A helical tryptophan, flanked by a tyrosine and a loop arginine, marked the site on shikimate kinase from Eubacteriales against which a nanobody was varied. All structures and binding outcomes reported here came from computation, and none was measured.

Target sequence: MRQIYYIGGSPCCGKSTVAELIAKKYNFQYFKVDDLLEVYINKGAKLGKPLLSKISEMSLDKIWLREPEVQNLEEQYIYNEMFEFILEDLNKLNNDVPIITEGAAFLPNLMSKSGVGKSNYICIVPTNEFQYEKYSQRPWVMQYLEGCSNKELAFENWMKRDYLFADTVLKEALKLGYSTLVVDGKRTIDENLDIIEEVFKFK

Starting nanobody: EVQLVESGGGLVQAGGSLRLSCAASGSTVSIEFIGWYRQAPGKQRVVVASILGSIYKSYSNSVKGRFTISRDNAKNTVYLQMNSLKPEDTAVYYCWLEDDDGDEYWGQGTQVTVSS

Backbone model:
């Protein structure tokens, strides 16, 4: 049986850093979903998948200035549409070496439907305060948003969309009995790694 | 540690094209934001094109429709295709990224000069 360990949840949580540490410490293959998102969007658009086609054509205003609730719902549909491509690529990896993978695309409902065990998944989300503080202090955030016609509204919508996404996946993970970790900046990366190692039963 | 090396700059006539490349090496840390900045003589360094979270591309108004940012993850390289170049595009172009931990990395820059 192939051993795959999934870190889901939302941005701002150090998921990639922990995944890299695990891959190095245990000699696992590391599958970086985020490196392939543009490939999956283009593939889905060519296949006529509705949300992947939509996002492939959206302006920055259409991405950020619509209601955060709509943005959150569409983000989940996007991950649902690309999940088969993620699975195809995971299945191409060497069966003899465990895989660590991470990404917001690993929604709790998709993990449950795929039969992913409770020792093989953790959902990691930030507190709203930690997320807001992280992005509001970064000068590149407003520089990136200069491409929008209303950068202040875009930022507010982005923060609310990410909060709604984190809240949604946290609640889904808890309902399904998956482990969760809420990041508020008080733990070091090594402390978070220790928690994740216990969930995955590496110790 | 991440090291960024830009290439592809040079002298080009107005209306011409250049393709800048940024090769990243040394680390596998998560990239939150990556993009291209430029600094014209006597001016502040400003973003011209960027990618947030691998999905969301943004362009400054001065380059929309003319510049295209793209990424080749197999080569760990980010590109800036610059078409319809104007003299006001003359600048040192920098590749920049910020990882998930907030650490920023800059390349050394590559000069682009657009003659009239």
């Amino acid at each position: 049986m192939r051993q795959i360990y999934y870190i889901g949840g939302s941005p701002c949580c150090g998921k990639s850093t922990v995944a890299e540490l695990i891959a190095k410490k245990y000699n696992f293959q590391y599958f970086k979903v985020d490196d392939l998102l543009e490939v999956y969007i283009n593939k889905g658009a060519k296949l006529g998948k509705p949300l992947l086609s939509k996002i492939s054509e959206m302006s920055l205003d259409k991405i950020w200035l619509r209601e955060p609730e709509v943005q959150n719902l569409e983000e989940q549909y996007i991950y649902n549409e690309m999940f088969e491509f993620i699975l195809e690529d995971l299945n191409k990896l060497n069966n003899d070496v465990p895989i660590i993978t991470e990404g917001a695309a690993f929604l709790p409902n998709l993990m449950s439907k795929s039969g992913v065990g409770k020792s093989n998944y953790i959902c990691i989300v930030p507190t709203n305060e930690f997320q807001y503080e992280k992005y509001s202090q970064r000068p590149w955030v407003m520089q990136y948003l200069e491409g929008c016609s209303n950068k202040e509204l875009a930022f507010e919508n982005w923060m609310k969309r990410d909060y709604l996404f984190a809240d949604t996946v946290l609640k889904e993970a808890l309902k399904l009995g998956y482990s969760t970790l809420v990041v508020d900046g008080k733990r070091t990366i090594d402390e978070n790694l220790d928690i994740i190692e216990e969930v995955f039963k590496f110790k | 540690e991440v090291q960024l090396v830009e290439s592809g700059g040079g002298l080009v006539q107005a209306g011409g094209s250049l393709r800048l490349s940024c090769a990243a090496s040394g680390s596998t840390v998560s990239i939150e934001f990556i993009g291209w900045y430029r600094q014209a003589p006597g001016k502040q360094r400003v973003v011209v094109a960027s990618i947030l979270g691998s999905i969301y591309k943004s362009y400054s108004n001065s380059v929309k429709g003319r510049f295209t940012i793209s990424r080749d993850n197999a080569k760990n390289t980010v590109y800036l295709q610059m078409n319809s170049l104007k003299p006001e595009d003359t600048a040192v172009y920098y590749c920049w990224l910020e990882d998930d931990d907030g650490d920023e990395y800059w390349g050394q820059g590559t000069q682009v000069t657009v003659s009239s």

Numbering ran sequentially along each chain, not by an antibody scheme. Initially, binder E32, F33, L52, W96 and E98 surrounded that tryptophan, target W140, while binder F33, L52, Y56 and S58 lay against target Y144. Each design was made from, and compared with, the best so far, termed the incumbent. Substituted residues always belonged to the binder, and their contact partners to the target.

The first design carried T28H+S54K+E98W+D100Q. T28 had grazed target E20 and K32, S54 had hydrogen-bonded to the D34 backbone, E98 had engaged R138 and W140, and the D100 backbone had bonded to K134. It scored far below the incumbent and yielded no reliable pose. Tryptophan could not keep the salt bridge to target R138, although any of the substitutions may have contributed.

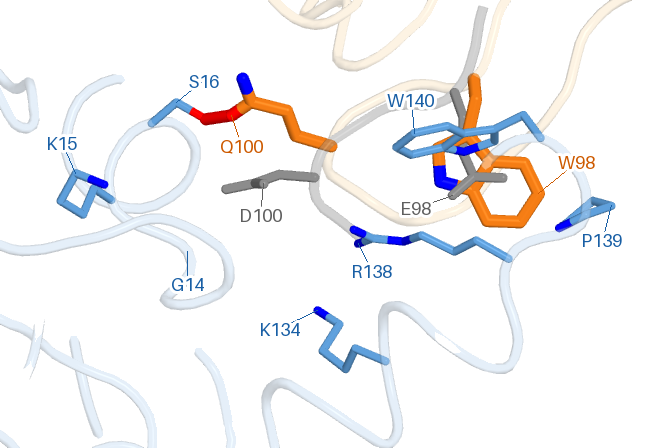
E98W+D100Q near target K134, R138 and W140, with old side chains gray, new ones orange and target residues blue. Throughout, dashed lines are the polar contacts of just the one model drawn; some don't hold up in repeat predictions, and the text doesn't count them.

S54R+K57Y altered two CDR2 residues facing an acidic helix, where S54 had bonded to the target D34 backbone and K57 had paired with E38. The combination was predicted to be strongly deleterious, and the binder could not be placed with confidence. Loss of the salt bridge or crowding by arginine were plausible causes.

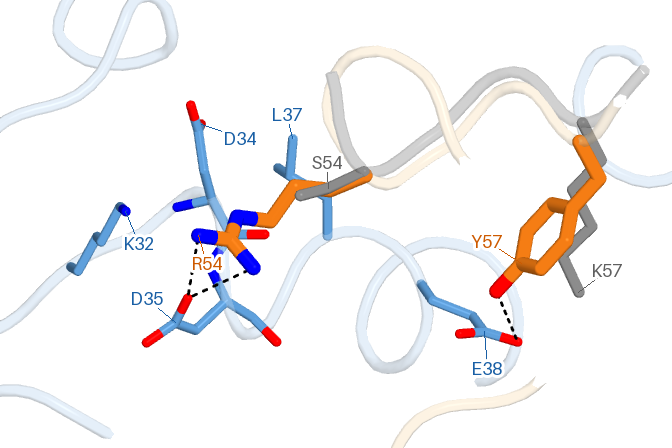
S54R+K57Y beside target D34, D35, L37 and E38.

In S30R+Y56F+S58N, S30 had been peripheral, Y56 had rested on target I63, W64 and Y144, and S58 had packed against Y144 while bonding to its backbone. This design fell far below the incumbent. No dependable complex emerged, perhaps because asparagine fitted poorly where the shorter serine reached the backbone.

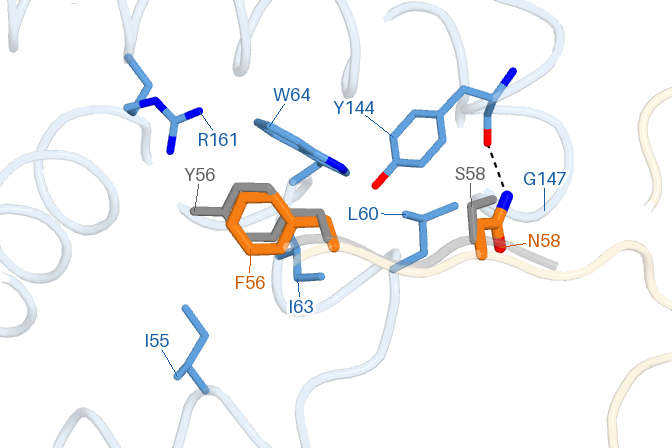
Y56F+S58N among target I63, W64 and Y144.

F33H+S54T+G102Y replaced the phenyl ring lying on target W140 and Y144, the serine bonded to D34, and a glycine near R138. The predicted effect was strongly deleterious. Y102 gained contacts with target C12, F130, K134 and Y135, and T54 rested on L37, but H33 left Y144 and binder E32 lost W140. The added surface apparently did not compensate for disturbed packing on the aromatic pair.

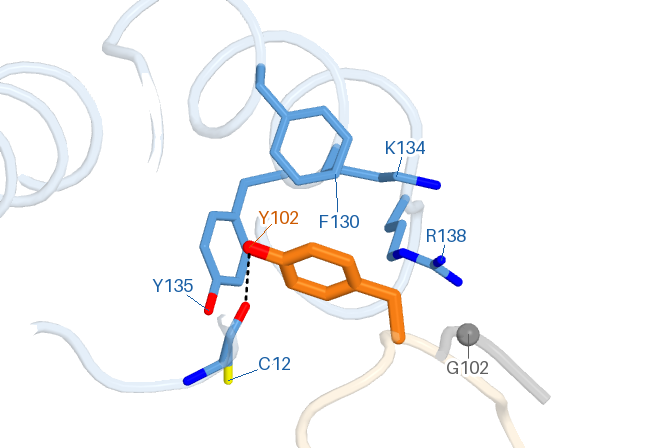
G102Y with target C12, F130, K134, Y135 and R138.

F33V+L52Q+E98Q+D100I changed three residues that had touched target W140, along with D100 beside K134. It scored far below the incumbent, with no trustworthy pose. A smaller side chain at position 33 and a polar one at 52 probably stripped nonpolar cover from target W140 and Y144.

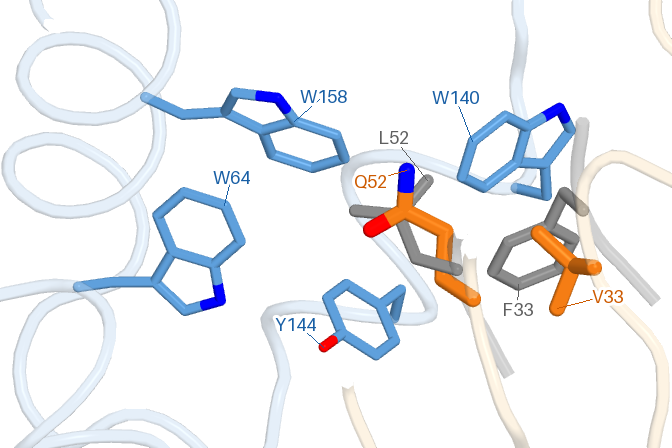
L52Q+F33V facing target W140, Y144 and W158.

Y56L+E98S+D100E exchanged the tyrosine on target I63, W64 and Y144, the glutamate on R138 and W140, and the aspartate whose backbone met K134. This design scored above the incumbent and replaced it. L56 retained target I63 and W64, and S98 kept a hydrogen bond to W140 without the salt bridge. E100 reached target T17 and added a backbone bond to R138. The extra methylene of glutamate may have supplied useful reach, though its contribution was not isolated.

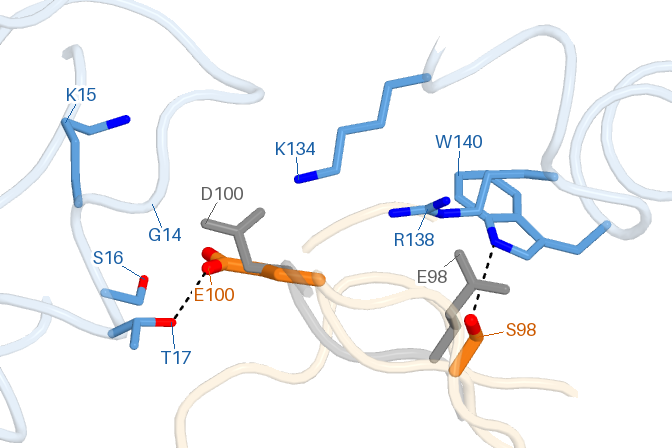
D100E+E98S near target T17, K134, R138 and W140.

On that background came E32F+G102E+E104L. E32 had lain on target W140 and now paired with R138, whereas G102 and E104 had only skimmed R138 and P139. The set was predicted to be strongly deleterious. F32 packed against target Y135 and W140, but neither E102 nor L104 found a firm partner, and binder V29, L56 and E100 each lost a contact. These scattered losses suggested that the binder had shifted unfavorably.

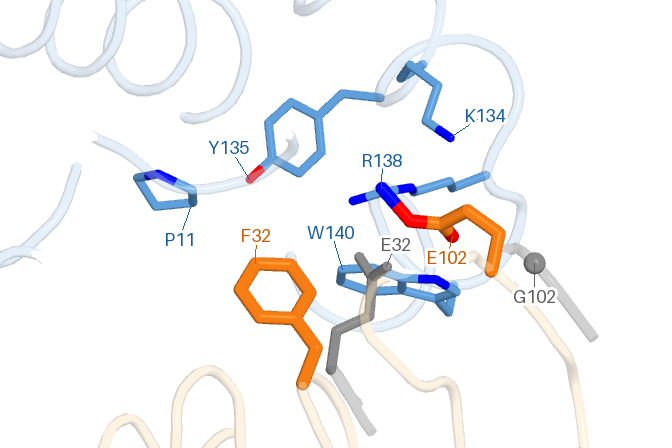
E32F+G102E beside target K134, Y135, R138 and W140.

V29K+I55K+L56V+S58L involved V29, on target E20, Y30 and K32; binder I55, on L37, E38 and I41; L56, on I63 and W64; and S58, on Y144. The result lay far below the incumbent, and its binding mode was unresolved. Leucine lacked the hydroxyl for bonding to the target Y144 backbone, and lysines in place of packed aliphatic residues may have added to the cost.

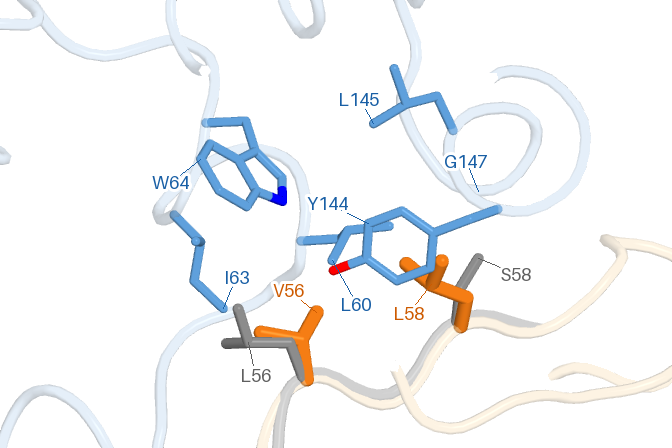
S58L+L56V, laid onto the earlier design's pose, near target I63, W64 and Y144.

V29L+I55G enlarged the valine on target E20 and Y30 and removed the side chain resting on L37, E38 and I41. The pair was predicted to be beneficial and was carried forward. Both new residues made only glancing contact. Binder L56 moved from target W64 to target I55, E100 gained a bond to the T17 backbone, and S54 lost its bond to D34. The contacts did not readily explain the gain, although glycine may have let CDR2 relax.

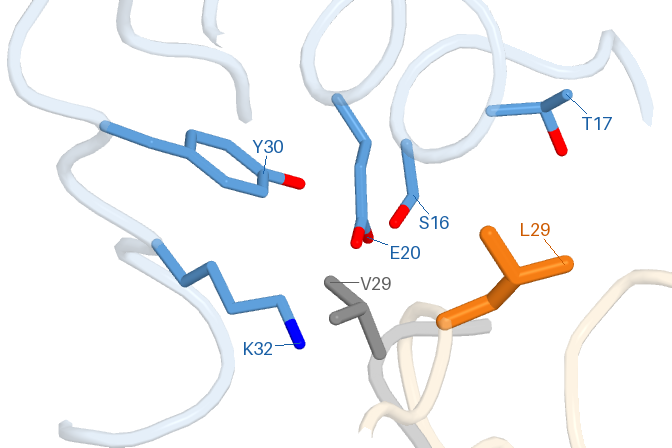
V29L near target T17, E20, Y30 and K32.

F33M+I51Y+S54W+K57M replaced the ring on target W140 and Y144, two residues loosely adjoining E38, and the lysine paired with E38. It scored far below the incumbent and could not be positioned reliably. Bulky aromatics may have crowded the acidic helix just as its charge partner was removed.

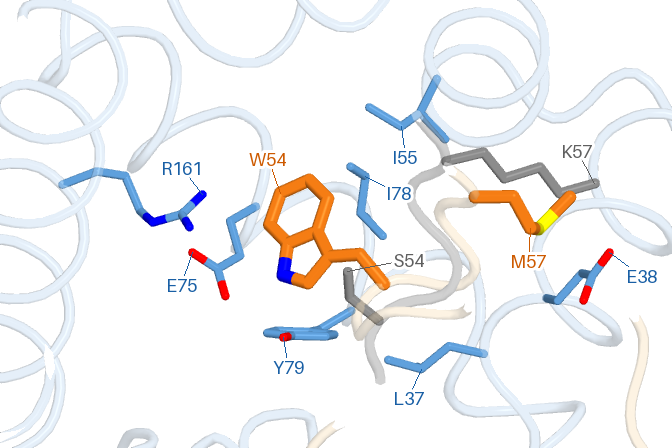
S54W+K57M with target L37, E38, I78 and Y79.

In F33A+S58T+D101S, F33 had covered target W140 and Y144, S58 had contacted L60 and Y144, and D101 had brushed T17 and R138. The prediction was strongly deleterious, with no credible pose. Truncating the ring probably left a gap, and the methyl group of threonine may also have interfered.

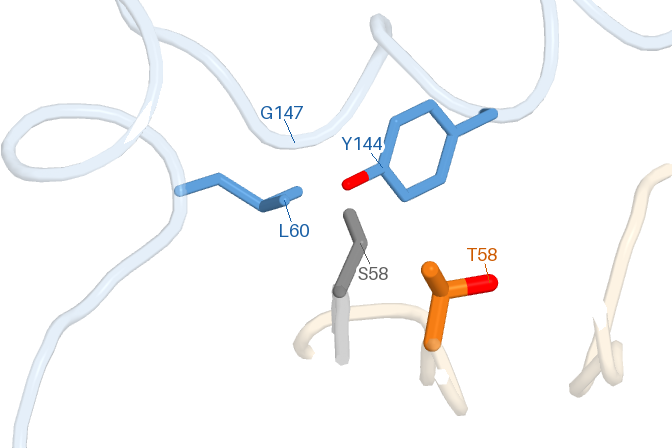
S58T beside target L60, Y144 and G147.

F33W+L56E enlarged the ring on target W140 and Y144 and put a charge where leucine had touched target I55 and I63. This design also scored far below the incumbent, and its placement was uncertain. An oversized ring or the cost of burying a carboxylate against isoleucines could each have been responsible.

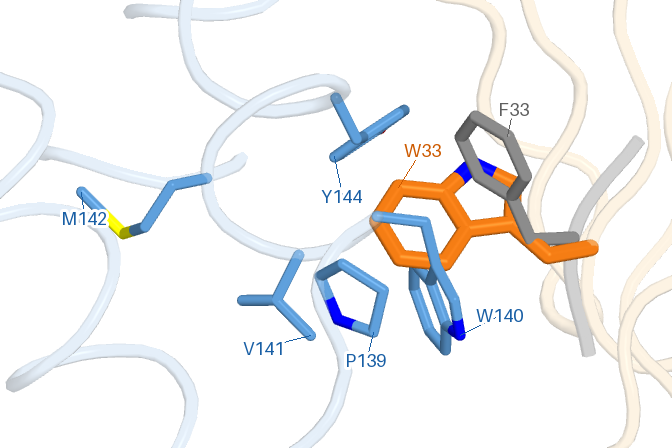
F33W, laid onto the earlier design's pose, near target W140 and Y144.

S30G+L52V+E100D shortened three side chains. S30 had been marginal, L52 had packed among target W140, Y144 and W158, and E100 had engaged S16, T17, K134 and R138. Together they were predicted to be strongly deleterious. G30 stayed marginal, V52 no longer reached target W158, and D100 kept bonds to T17 and R138 but lost S16, K134 and the T17 backbone. Side-chain length therefore seemed to matter at position 52, position 100 or both.

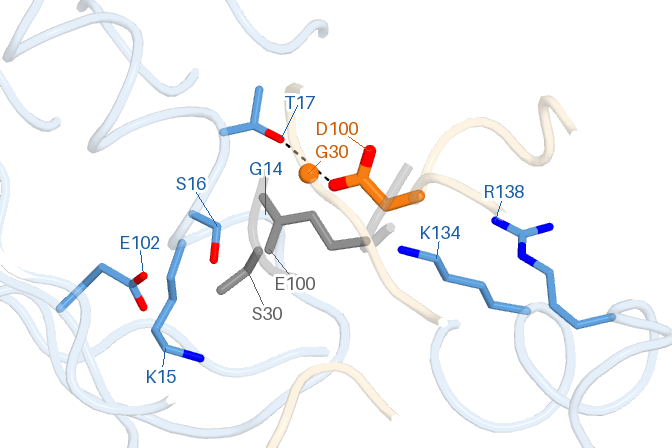
E100D+S30G near target S16, T17, K134 and R138.

L29V+S30T changed two CDR1 residues that had sat loosely near target K32. It was predicted to be roughly neutral, and the incumbent was retained. V29 regained a backbone bond to target K32, and T30 packed against and bonded to S16. Such bonds at the rim may merely have replaced bonds to water.

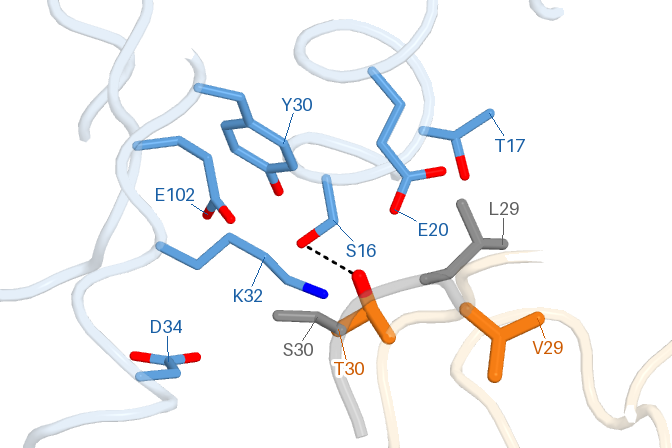
S30T+L29V beside target S16, E20 and K32.

S30G+G53R+D99T+G102D altered four lightly engaged residues: S30 near target S16, G53 near D34 and L37, and D99 and G102 near R138. The design scored above the incumbent and succeeded it. R53 formed a salt bridge with target D34 and a hydrogen bond to S16, while D102 paired with K134 and R138 as binder E32 gave up R138. Binder D101 also gained a bond to target T17. Because G30 and T99 remained peripheral, the complementary charges were the likeliest explanation, although neither was tested alone.

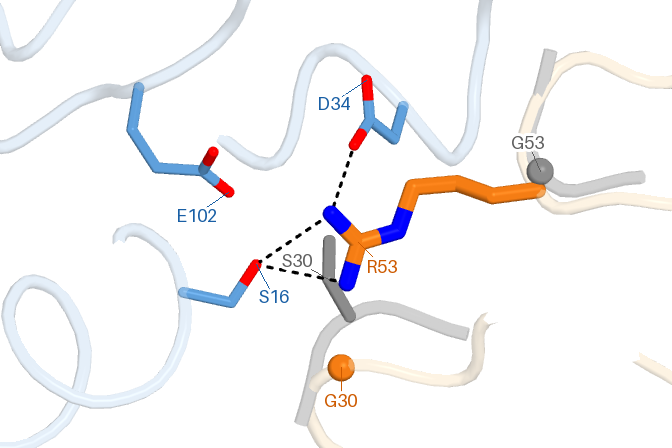
G53R+S30G with target S16, D34 and E102.

E32D+F33D+S54T+S58D affected E32 on target W140, F33 on W140 and Y144, S54 at the edge of L37, and S58 on Y144. It scored far below the incumbent, without a convincing pose. Clustered aspartates probably repelled one another and suited the aromatic surface poorly.

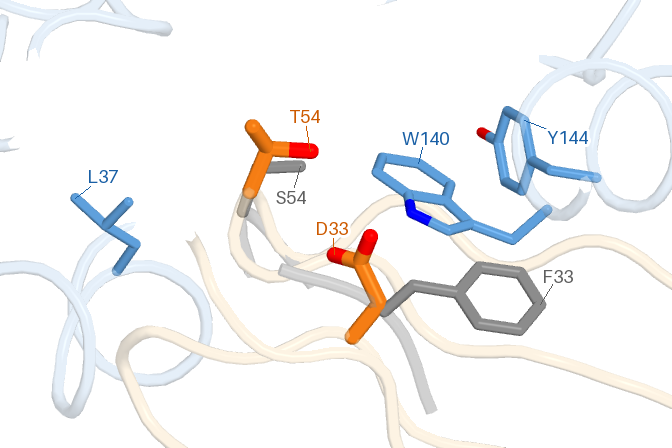
S54T+F33D, laid onto the earlier design's pose, near target L37, W140 and Y144.

The best design overall thus combined V29L+S30G+G53R+I55G+Y56L+E98S+D99T+D100E+G102D. It scored far above the starting nanobody, and its interface was predicted with confidence.

Final nanobody: EVQLVESGGGLVQAGGSLRLSCAASGSTLGIEFIGWYRQAPGKQRVVVASILRSGLKSYSNSVKGRFTISRDNAKNTVYLQMNSLKPEDTAVYYCWLSTEDDDEYWGQGTQVTVSS

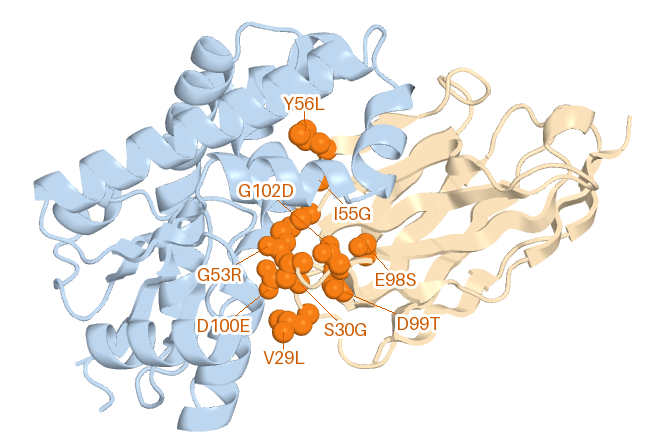
The final complex, with the target pale blue, the binder pale orange and side chains differing from the start as orange spheres.

Overall, the predictions favored a nonpolar core in which binder F33 and L52 covered target W140 and Y144, with L52 also reaching W158 and W96 adjoining W140. Around it lay a small hydroxyl at binder position 58 for the target Y144 backbone, leucine at 56 for I63, and the unvaried framework residues Y37 and V47 on Q143. At the polar margins they favored matched partners: binder R53 and K57 opposite target D34 and E38, D102 opposite K134 and R138, and a glutamate at 100 long enough to engage S16 and T17. Glycine was accommodated at binder positions 30 and 55.

The predictions disfavored designs that replaced binder F33, S54, K57 or S58, shortened L52 or E100, or set charges against nonpolar patches. Because those substitutions always came with others, each caution remained an inference. Additional contacts alone brought no assured benefit, and every predicted gain left binder F33, L52 and S58 in place on the target's aromatic pair.